Engineer: How does a binder hold a surface that mixes greasy helix faces, aromatic rings, scattered charges and exposed backbone? The target is a DUF1398 domain-containing protein from Mesorhizobium sp. INR15, and the binder is a 75-residue minibinder.

Target: MTVVAGALPPIMLSMAFTLEDIDRAHKGVSQATVGDYLKALHGLGVAFYRTHISDGHSDYVDSEGNSLSSAPIHELYEVADHASVEAARLALDAHARGKTDYYAFSRQLADAGVAA

Starting binder: MKEPLNLEFHVFLSEKGKLRIERPSSEEAVELFSDLFGEYAEYLNGDSENLSEEELDEAAKKIAELLFDFIFPPR

The predicted pose of the binder on its target:
């Protein structure tokens, strides 16, 4: 069995899930049910996912390293070259206090040098 | 010269199907989120071996809920 990231013909890629499966699991999730969402992703065969702060897209990766990527959800933010833990903390604090929505929060994270 | 921060959490299921969160390799991620986690920070500080299965289940669930706005982008 050979695993080749991004190079296999589509019919040779054996992903257990699709973006439609992920979208179905994502629908209706809240803070109180996010744990159930994470279990649902695991049940679909997602080993991990990564959300990119620069444009909000996510990569969903199976245990063999095959991945699917969602579409960006916002314009491209430039991630600062110099990371600042303090700036990231301020962004987290502001968001936790309800002062920012997700888009302002993720922009502040990008400005703090958070890439994912 | 500094690299961008990656604030990544790895989530898996135990043998009994209960949610678990692996301590991230990034010490910056642990440091940044320790205040947010409050009483559940022990889970990430390497003290998880002192916790019962019930405490581990509750901690993982609460940590996921506290991370919700970070780990669950809108659609």
């Amino acid at each position: 069995m050979t695993v080749v990231a991004g190079a296999l013909p589509p019919i040779m890629l054996s992903m257990a899930f699709t973006l439609e499966d992920i979208d179905r699991a994502h629908k209706g999730v809240s803070q109180a049910t996010v744990g159930d969402y994470l279990k649902a992703l695991h049940g679909l065969g997602v080993a991990f996912y990564r959300t990119h702060i620069s444009d909000g897209h996510s990569d969903y990766v199976d245990s063999e390293g095959n991945s699917l990527s969602s579409a960006p959800i916002h314009e491209l933010y430039e991630v600062a070259d110099h990371a600042s833990v303090e700036a990231a903390r301020l962004a987290l604090d502001a968001h936790a206090r309800g002062k920012t929505d997700y888009y302002a929060f993720s922009r502040q994270l990008a400005d703090a040098g958070v890439a994912a | 010269m500094k690299e961008p921060l990656n604030l990544e959490f790895h989530v898996f299921l135990s043998e009994k199907g209960k949610l678990r969160i692996e301590r991230p390799s990034s010490e910056e991620a642990v440091e940044l989120f320790s205040d947010l986690f409050g009483e559940y920070a022990e889970y990430l500080n390497g003290d998880s071996e002192n916790l019962s299965e019930e405490e581990l289940d509750e901690a993982a669930k609460k940590i996921a809920e506290l991370l919700f706005d970070f780990i669950f982008p809108p659609r």

Analyst: It has to cover the nonpolar patches while giving buried polar groups a partner. All the structures and binding effects here are computed predictions, not measurements.

Engineer: Each variant is compared with the parent sequence, the best so far. Might F68M/P74S be expected to bind more poorly?

Analyst: Yes, poorer binding is expected. In helix 3, F68 lies against target S30, Q31 and V34; methionine keeps V34 and trades the others for Y37. In the tail, P74 nestles among target I73, Y102 and Y103, whereas serine only grazes Y102. Either lost ring could matter.

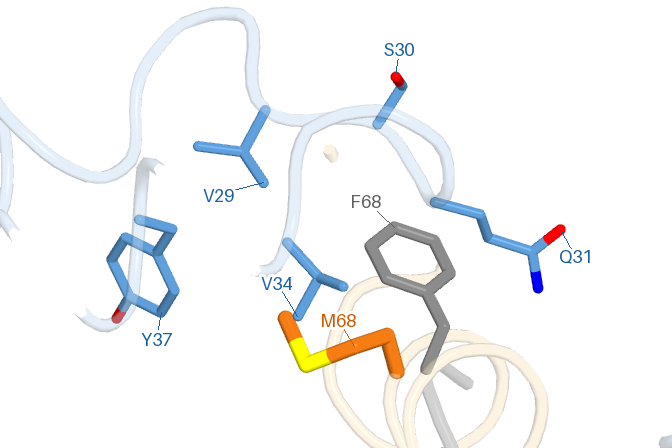
F68M beside target S30, Q31, V34 and Y37, with the old side chain gray, the new one orange and target residues blue. Only one of the repeated predictions is pictured each time, with dashes for its possible hydrogen bonds; the text counts only contacts that most of the models share.

Engineer: If P4Q/L13P were the only difference, would binding remain the same?

Analyst: No, it is predicted to decrease. Glutamine in the N-terminal loop adds hydrogen bonds to the backbone of target V79 and A80. But strand residue 13 loses target K39, keeping H42, and proline, lacking a backbone NH, may suit a strand poorly.

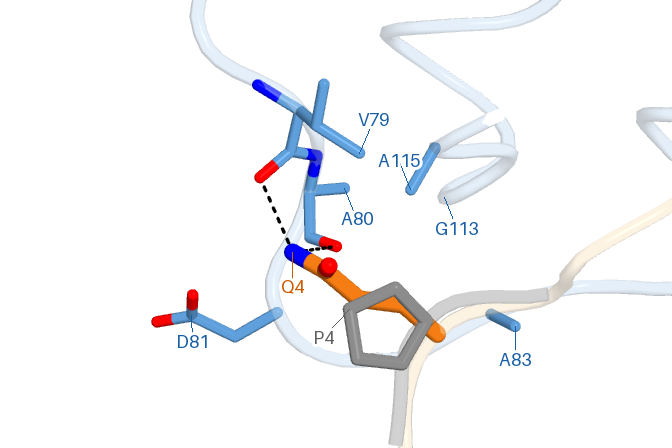
P4Q beside target V79, A80 and D81.

Engineer: Is binding gained or reduced with V11Y/F70M?

Analyst: Reduced, in the prediction. Tyrosine extends strand 1 beyond target L38 to H42 and Y49. In helix 3, methionine keeps target F105 and bonds through its backbone to T51, but gives up L109. Binder P73 also loses its hydrogen bond to target H26, so the gains may cost the tail its fit.

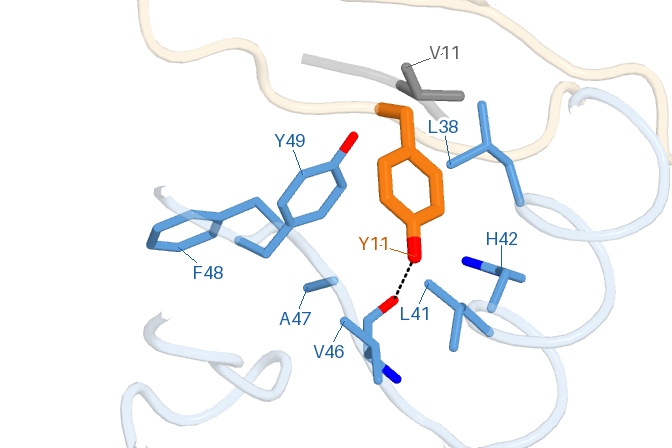
V11Y beside target L38, H42, V46 and Y49.

Engineer: Does P4R/L5I/N6D/A64G favour binding or disfavour it?

Analyst: The prediction disfavours it, despite new salt bridges from R4 to target D81 and D6 to target R50. I5 keeps leucine's backbone pairing. Glycine gives up alanine's faint touch on target V34 and L38 and may loosen helix 3, though its share is not isolated.

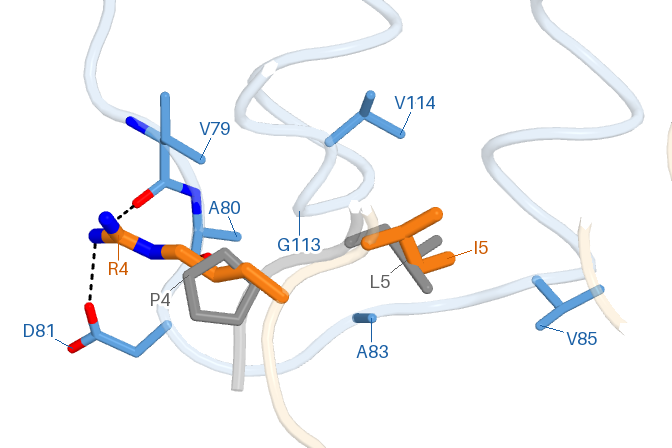
L5I and P4R beside target V79, D81, A83 and V114.

Engineer: Were the binder to carry E31R/A64V, how would it fare?

Analyst: Likely worse than the parent sequence. Arginine in helix 1 loses glutamate's marginal contact with target R89, perhaps through repulsion, and valine only brushes target V34. Binder V11 and L19 both leave target L38.

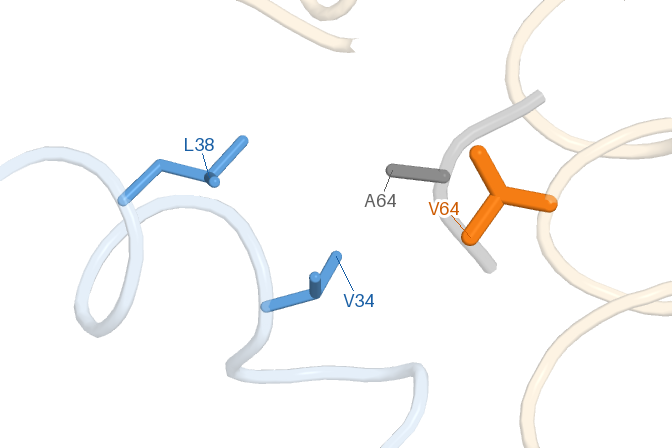
A64V beside target V34 and L38.

Engineer: Categorise H10R/G17D: affinity-enhancing, affinity-reducing or affinity-neutral.

Analyst: Affinity-neutral, as modelled. Loop position 10 makes no lasting contact either way, and strand position 17 still only skims target K39, so the new charges find no firm partners. The parent sequence stays.

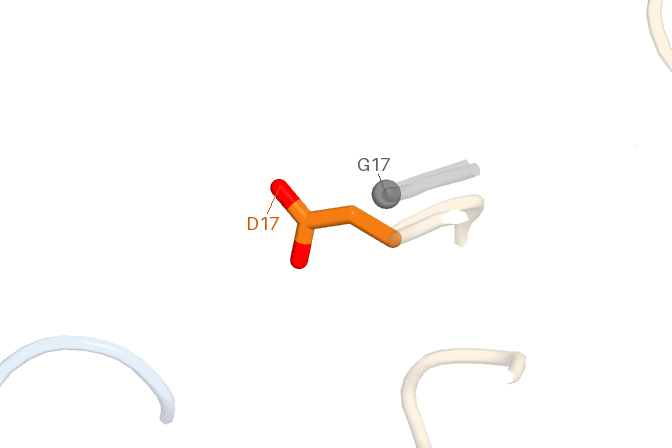
G17D, with no target residue near enough to be drawn.

Engineer: Might D35E/D69P be expected to bind more poorly?

Analyst: No, it should bind better, and both substitutions enter the parent sequence. In helix 1, E35 drops aspartate's salt bridge to target R89. Proline replaces D69's hydrogen bond to target H95 with one from its backbone, and neighbouring F70 gains target H95 and A96 while leaving L109. Proline may help seat that ring, but the pair is not separated.

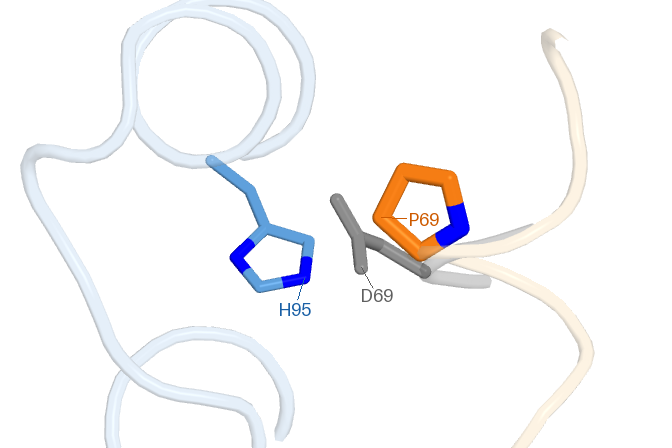
D69P beside target H95.

Engineer: With E8W/F70N, would binding remain the same?

Analyst: No, a large decrease is predicted, with no reliable placement of the binder. Loop residue E8 can no longer pair with target R50, and a small amide replaces the ring that lay among target L92, H95, A96 and F105. That largely nonpolar pocket probably suits asparagine badly.

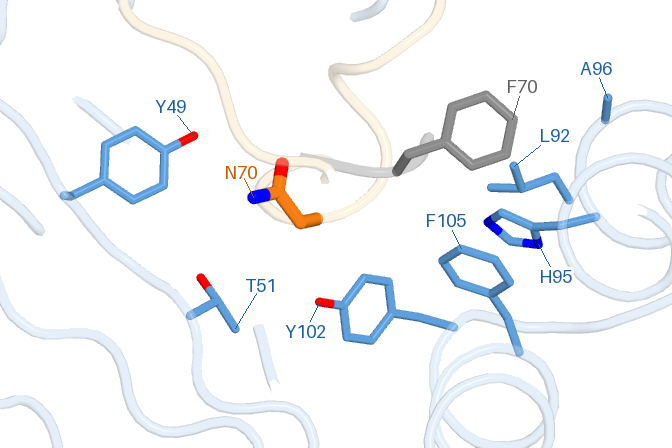
F70N, laid onto the earlier design's pose, beside target L92, H95, A96 and F105.

Engineer: Is binding gained or reduced with P4N/L7A?

Analyst: Reduced, by the prediction. Asparagine adds a hydrogen bond to target A80's backbone. Alanine keeps the loop's pairing with target A116 but no longer reaches V114, suggesting that leucine's bulk matters alongside the backbone bonds.

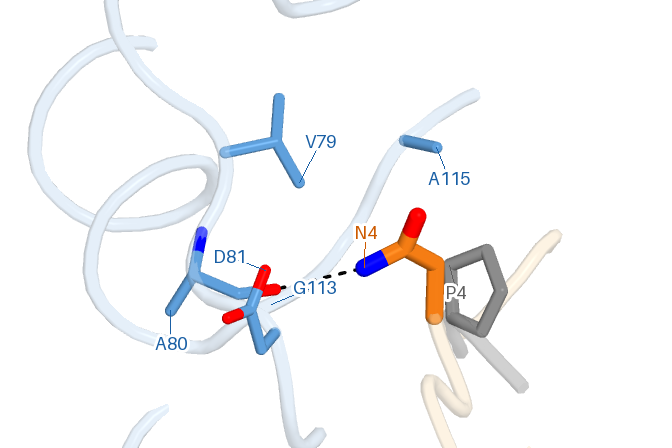
P4N beside target A80 and A115.

Engineer: Does L19F/P73W favour binding or disfavour it?

Analyst: It is predicted to disfavour it. Phenylalanine in strand 2 adds target G35 to L38 and K39. Tryptophan adds target T51, I53 and F105, while binder P74 loses target Y103. The contacts leave this largely unexplained; proline's stiffening of the tail may count.

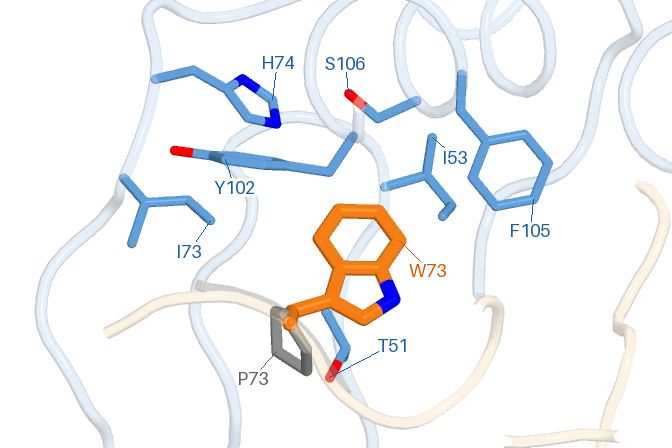
P73W beside target T51, I53, Y102 and F105.

Engineer: How would E65I/F68H fare?

Analyst: Likely far worse than the parent sequence. In helix 3, I65 keeps glutamate's contacts with target Q31. Histidine, though, retains only Q31, leaving target V29, S30 and V34, so a smaller, more polar ring seems to cover this patch inadequately.

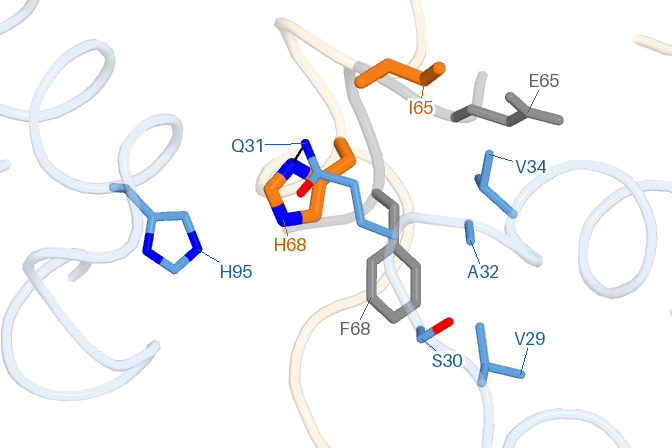
F68H and E65I beside target V29, S30, Q31 and V34.

Engineer: How would you categorise M1Q/P4Q/E65K/F68W?

Analyst: Predicted affinity-enhancing, so this becomes the parent sequence. Q1 just reaches target H82. Where proline made only glancing contact, Q4 hydrogen-bonds to the backbone of target V79 and A80, and binder E3 now pairs with target A83. K65 adds target A32, and tryptophan covers the same patch as phenylalanine. No one substitution can take the credit, though P4Q's presence casts suspicion on its earlier partner, L13P.

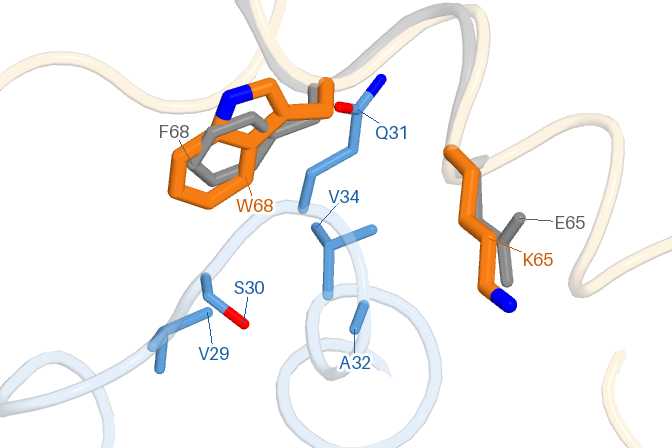
F68W and E65K beside target V29, S30, Q31, A32 and V34.

Engineer: Might K2A/K65Y be expected to bind more poorly?

Analyst: Yes, much poorer binding is expected. Alanine loses lysine's faint contact with target D81, while tyrosine keeps target Q31 and A32. These contacts do not explain so large a drop.

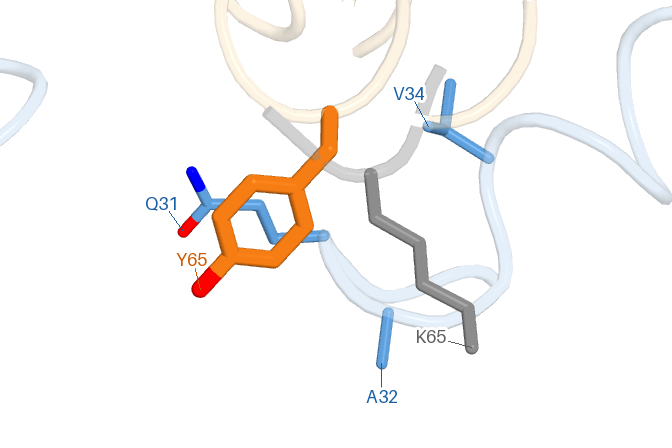
K65Y beside target Q31, A32 and V34.

Engineer: Would binding remain the same with L5Y/E35N/L36Y/P74I?

Analyst: No, it should fall sharply. Y5 keeps its backbone pairing and adds target V85. In helix 1, asparagine removes the salt bridge that E35 makes to target R89 in this parent sequence, and Y36 keeps target L92 but loses D93. Isoleucine abandons target I73, Y102 and Y103 for I22 and H26. As with serine, replacing P74 seems to unseat the tail.

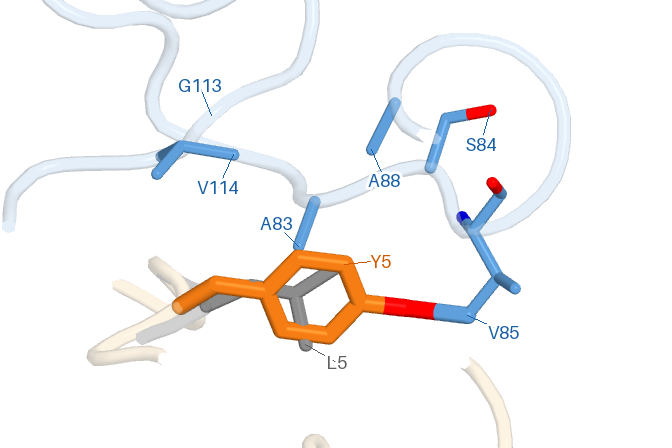
L5Y beside target A83, V85 and V114.

Engineer: Is binding gained or reduced with L13K/G17D/A64K/W68Y?

Analyst: Greatly reduced, in the prediction, and no trustworthy complex emerges. Lysines replace a leucine beside target K39 and an alanine facing target V34 and L38, plausibly bringing repulsion and a buried charge. Tyrosine also shrinks the ring at 68. G17D, tolerated earlier, is less suspect.

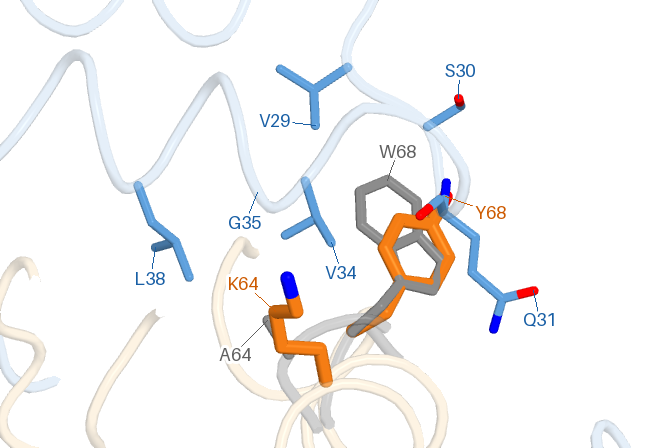
W68Y and A64K beside target S30, Q31, V34 and L38.

Engineer: Does E8S/A64I favour binding or disfavour it?

Analyst: Neither, the prediction suggests, so neither substitution is kept. Serine forfeits the salt bridge to target R50, while isoleucine rests against target V34 and L38, which alanine hardly reaches. The effects may cancel, or both may be small.

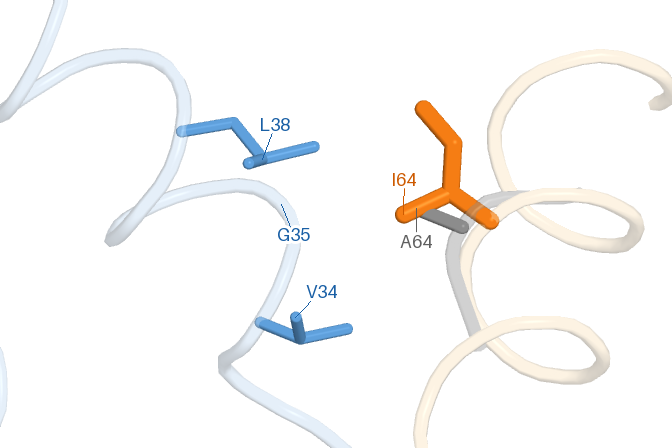
A64I beside target V34, G35 and L38.

Engineer: Were the binder to carry K18G/F33W/L36V/F70W, how would it fare?

Analyst: Likely much worse, and it sits differently on the target. G18 just grazes target L38, W33 loses phenylalanine's contact with target L92, and V36 loses target D93. W70 leaves target H95 and A96 for I53, L109, V114 and A116. That ring may be too large for the original fit, but any of the substitutions could contribute.

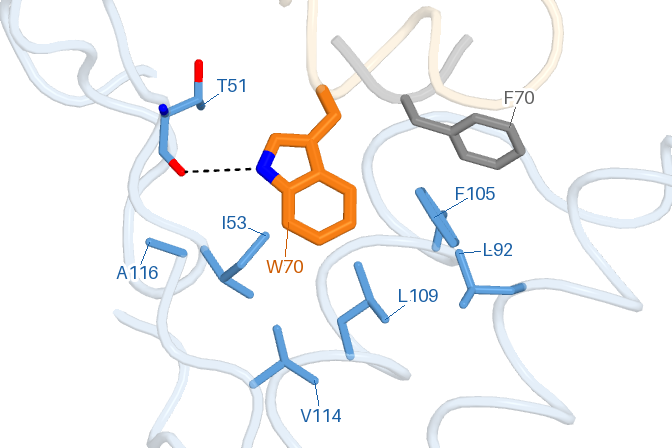
F70W beside target I53, L92, F105, L109 and V114.

Engineer: Which category fits L19F/K65E?

Analyst: Predicted affinity-neutral, leaving the parent sequence unchanged. F19 adds target G35 and L38, while helix 1 loses contacts with target R89, L92 and D93. Glutamate keeps the backbone bond to target Q31 and trades A32 for V34, so a positive charge at 65 seems dispensable.

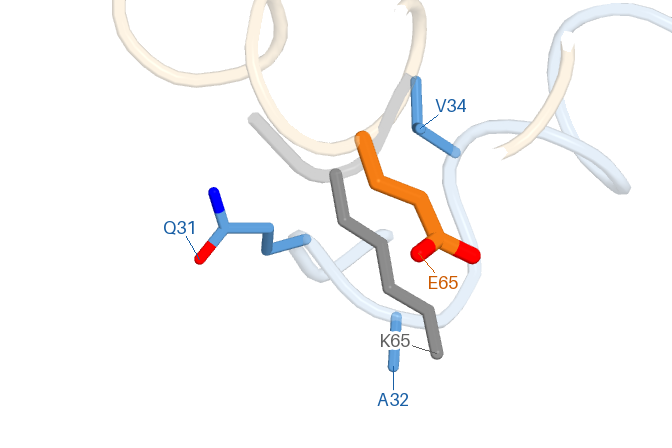
K65E beside target Q31, A32 and V34.

Engineer: Might A64I/F70Y be expected to bind more poorly?

Analyst: No, it should bind better, and both are kept. I64 again meets target V34 and L38. Tyrosine retains phenylalanine's pocket and adds hydrogen bonds to the backbone of target L92 and A96, although binder E8 loses its salt bridge. Since A64I with E8S is neutral, the new hydroxyl plausibly helps, but it is not tested alone.

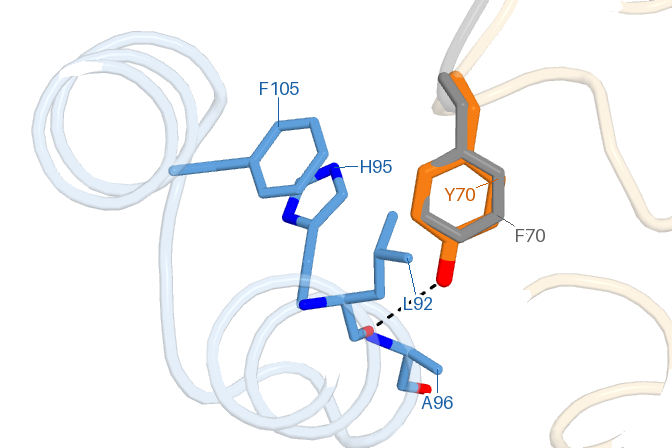
F70Y beside target L92, H95, A96 and F105.

Engineer: Which design is best overall?

Analyst: That one, M1Q/P4Q/D35E/A64I/E65K/F68W/D69P/F70Y relative to the start. It is predicted to bind far better, with a confidently modelled interface.

Final binder: QKEQLNLEFHVFLSEKGKLRIERPSSEEAVELFSELFGEYAEYLNGDSENLSEEELDEAAKKIIKLLWPYIFPPR

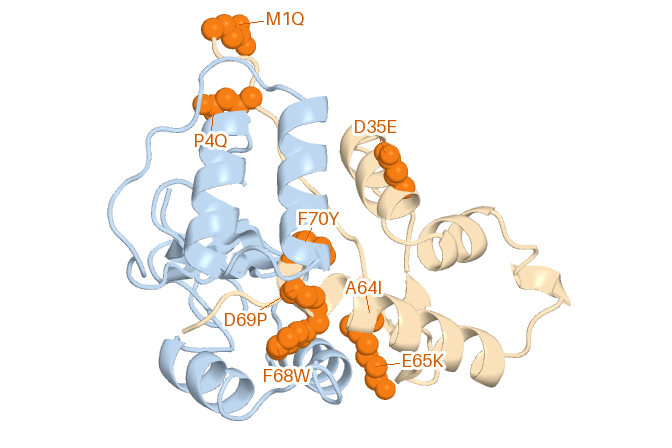
The final complex, with the target pale blue, the binder pale orange and side chains that differ from the start as orange spheres.

Engineer: What does this target want from a binder?

Analyst: The predictions favour a helix 3 with tryptophan or phenylalanine at 68 over target V34, proline at 69, and tyrosine at 70 among target L92, H95, A96 and F105. Isoleucine fits at 64. They favour an N-terminal loop paired with the target's backbone, with glutamine at 4 and leucines at 5 and 7. The best design also keeps L13 against target K39 and H42, L32 and L36 against target L92, and prolines at 73 and 74 by target Y102.

Variants fare worse in the predictions when they shrink the ring at 68, put methionine, asparagine or tryptophan at 70, bring lysine to 13 and 64, or replace the tail prolines. Those lessons come from combined substitutions, so each is an inference. Extra contacts or salt bridges alone do not ensure better predicted binding.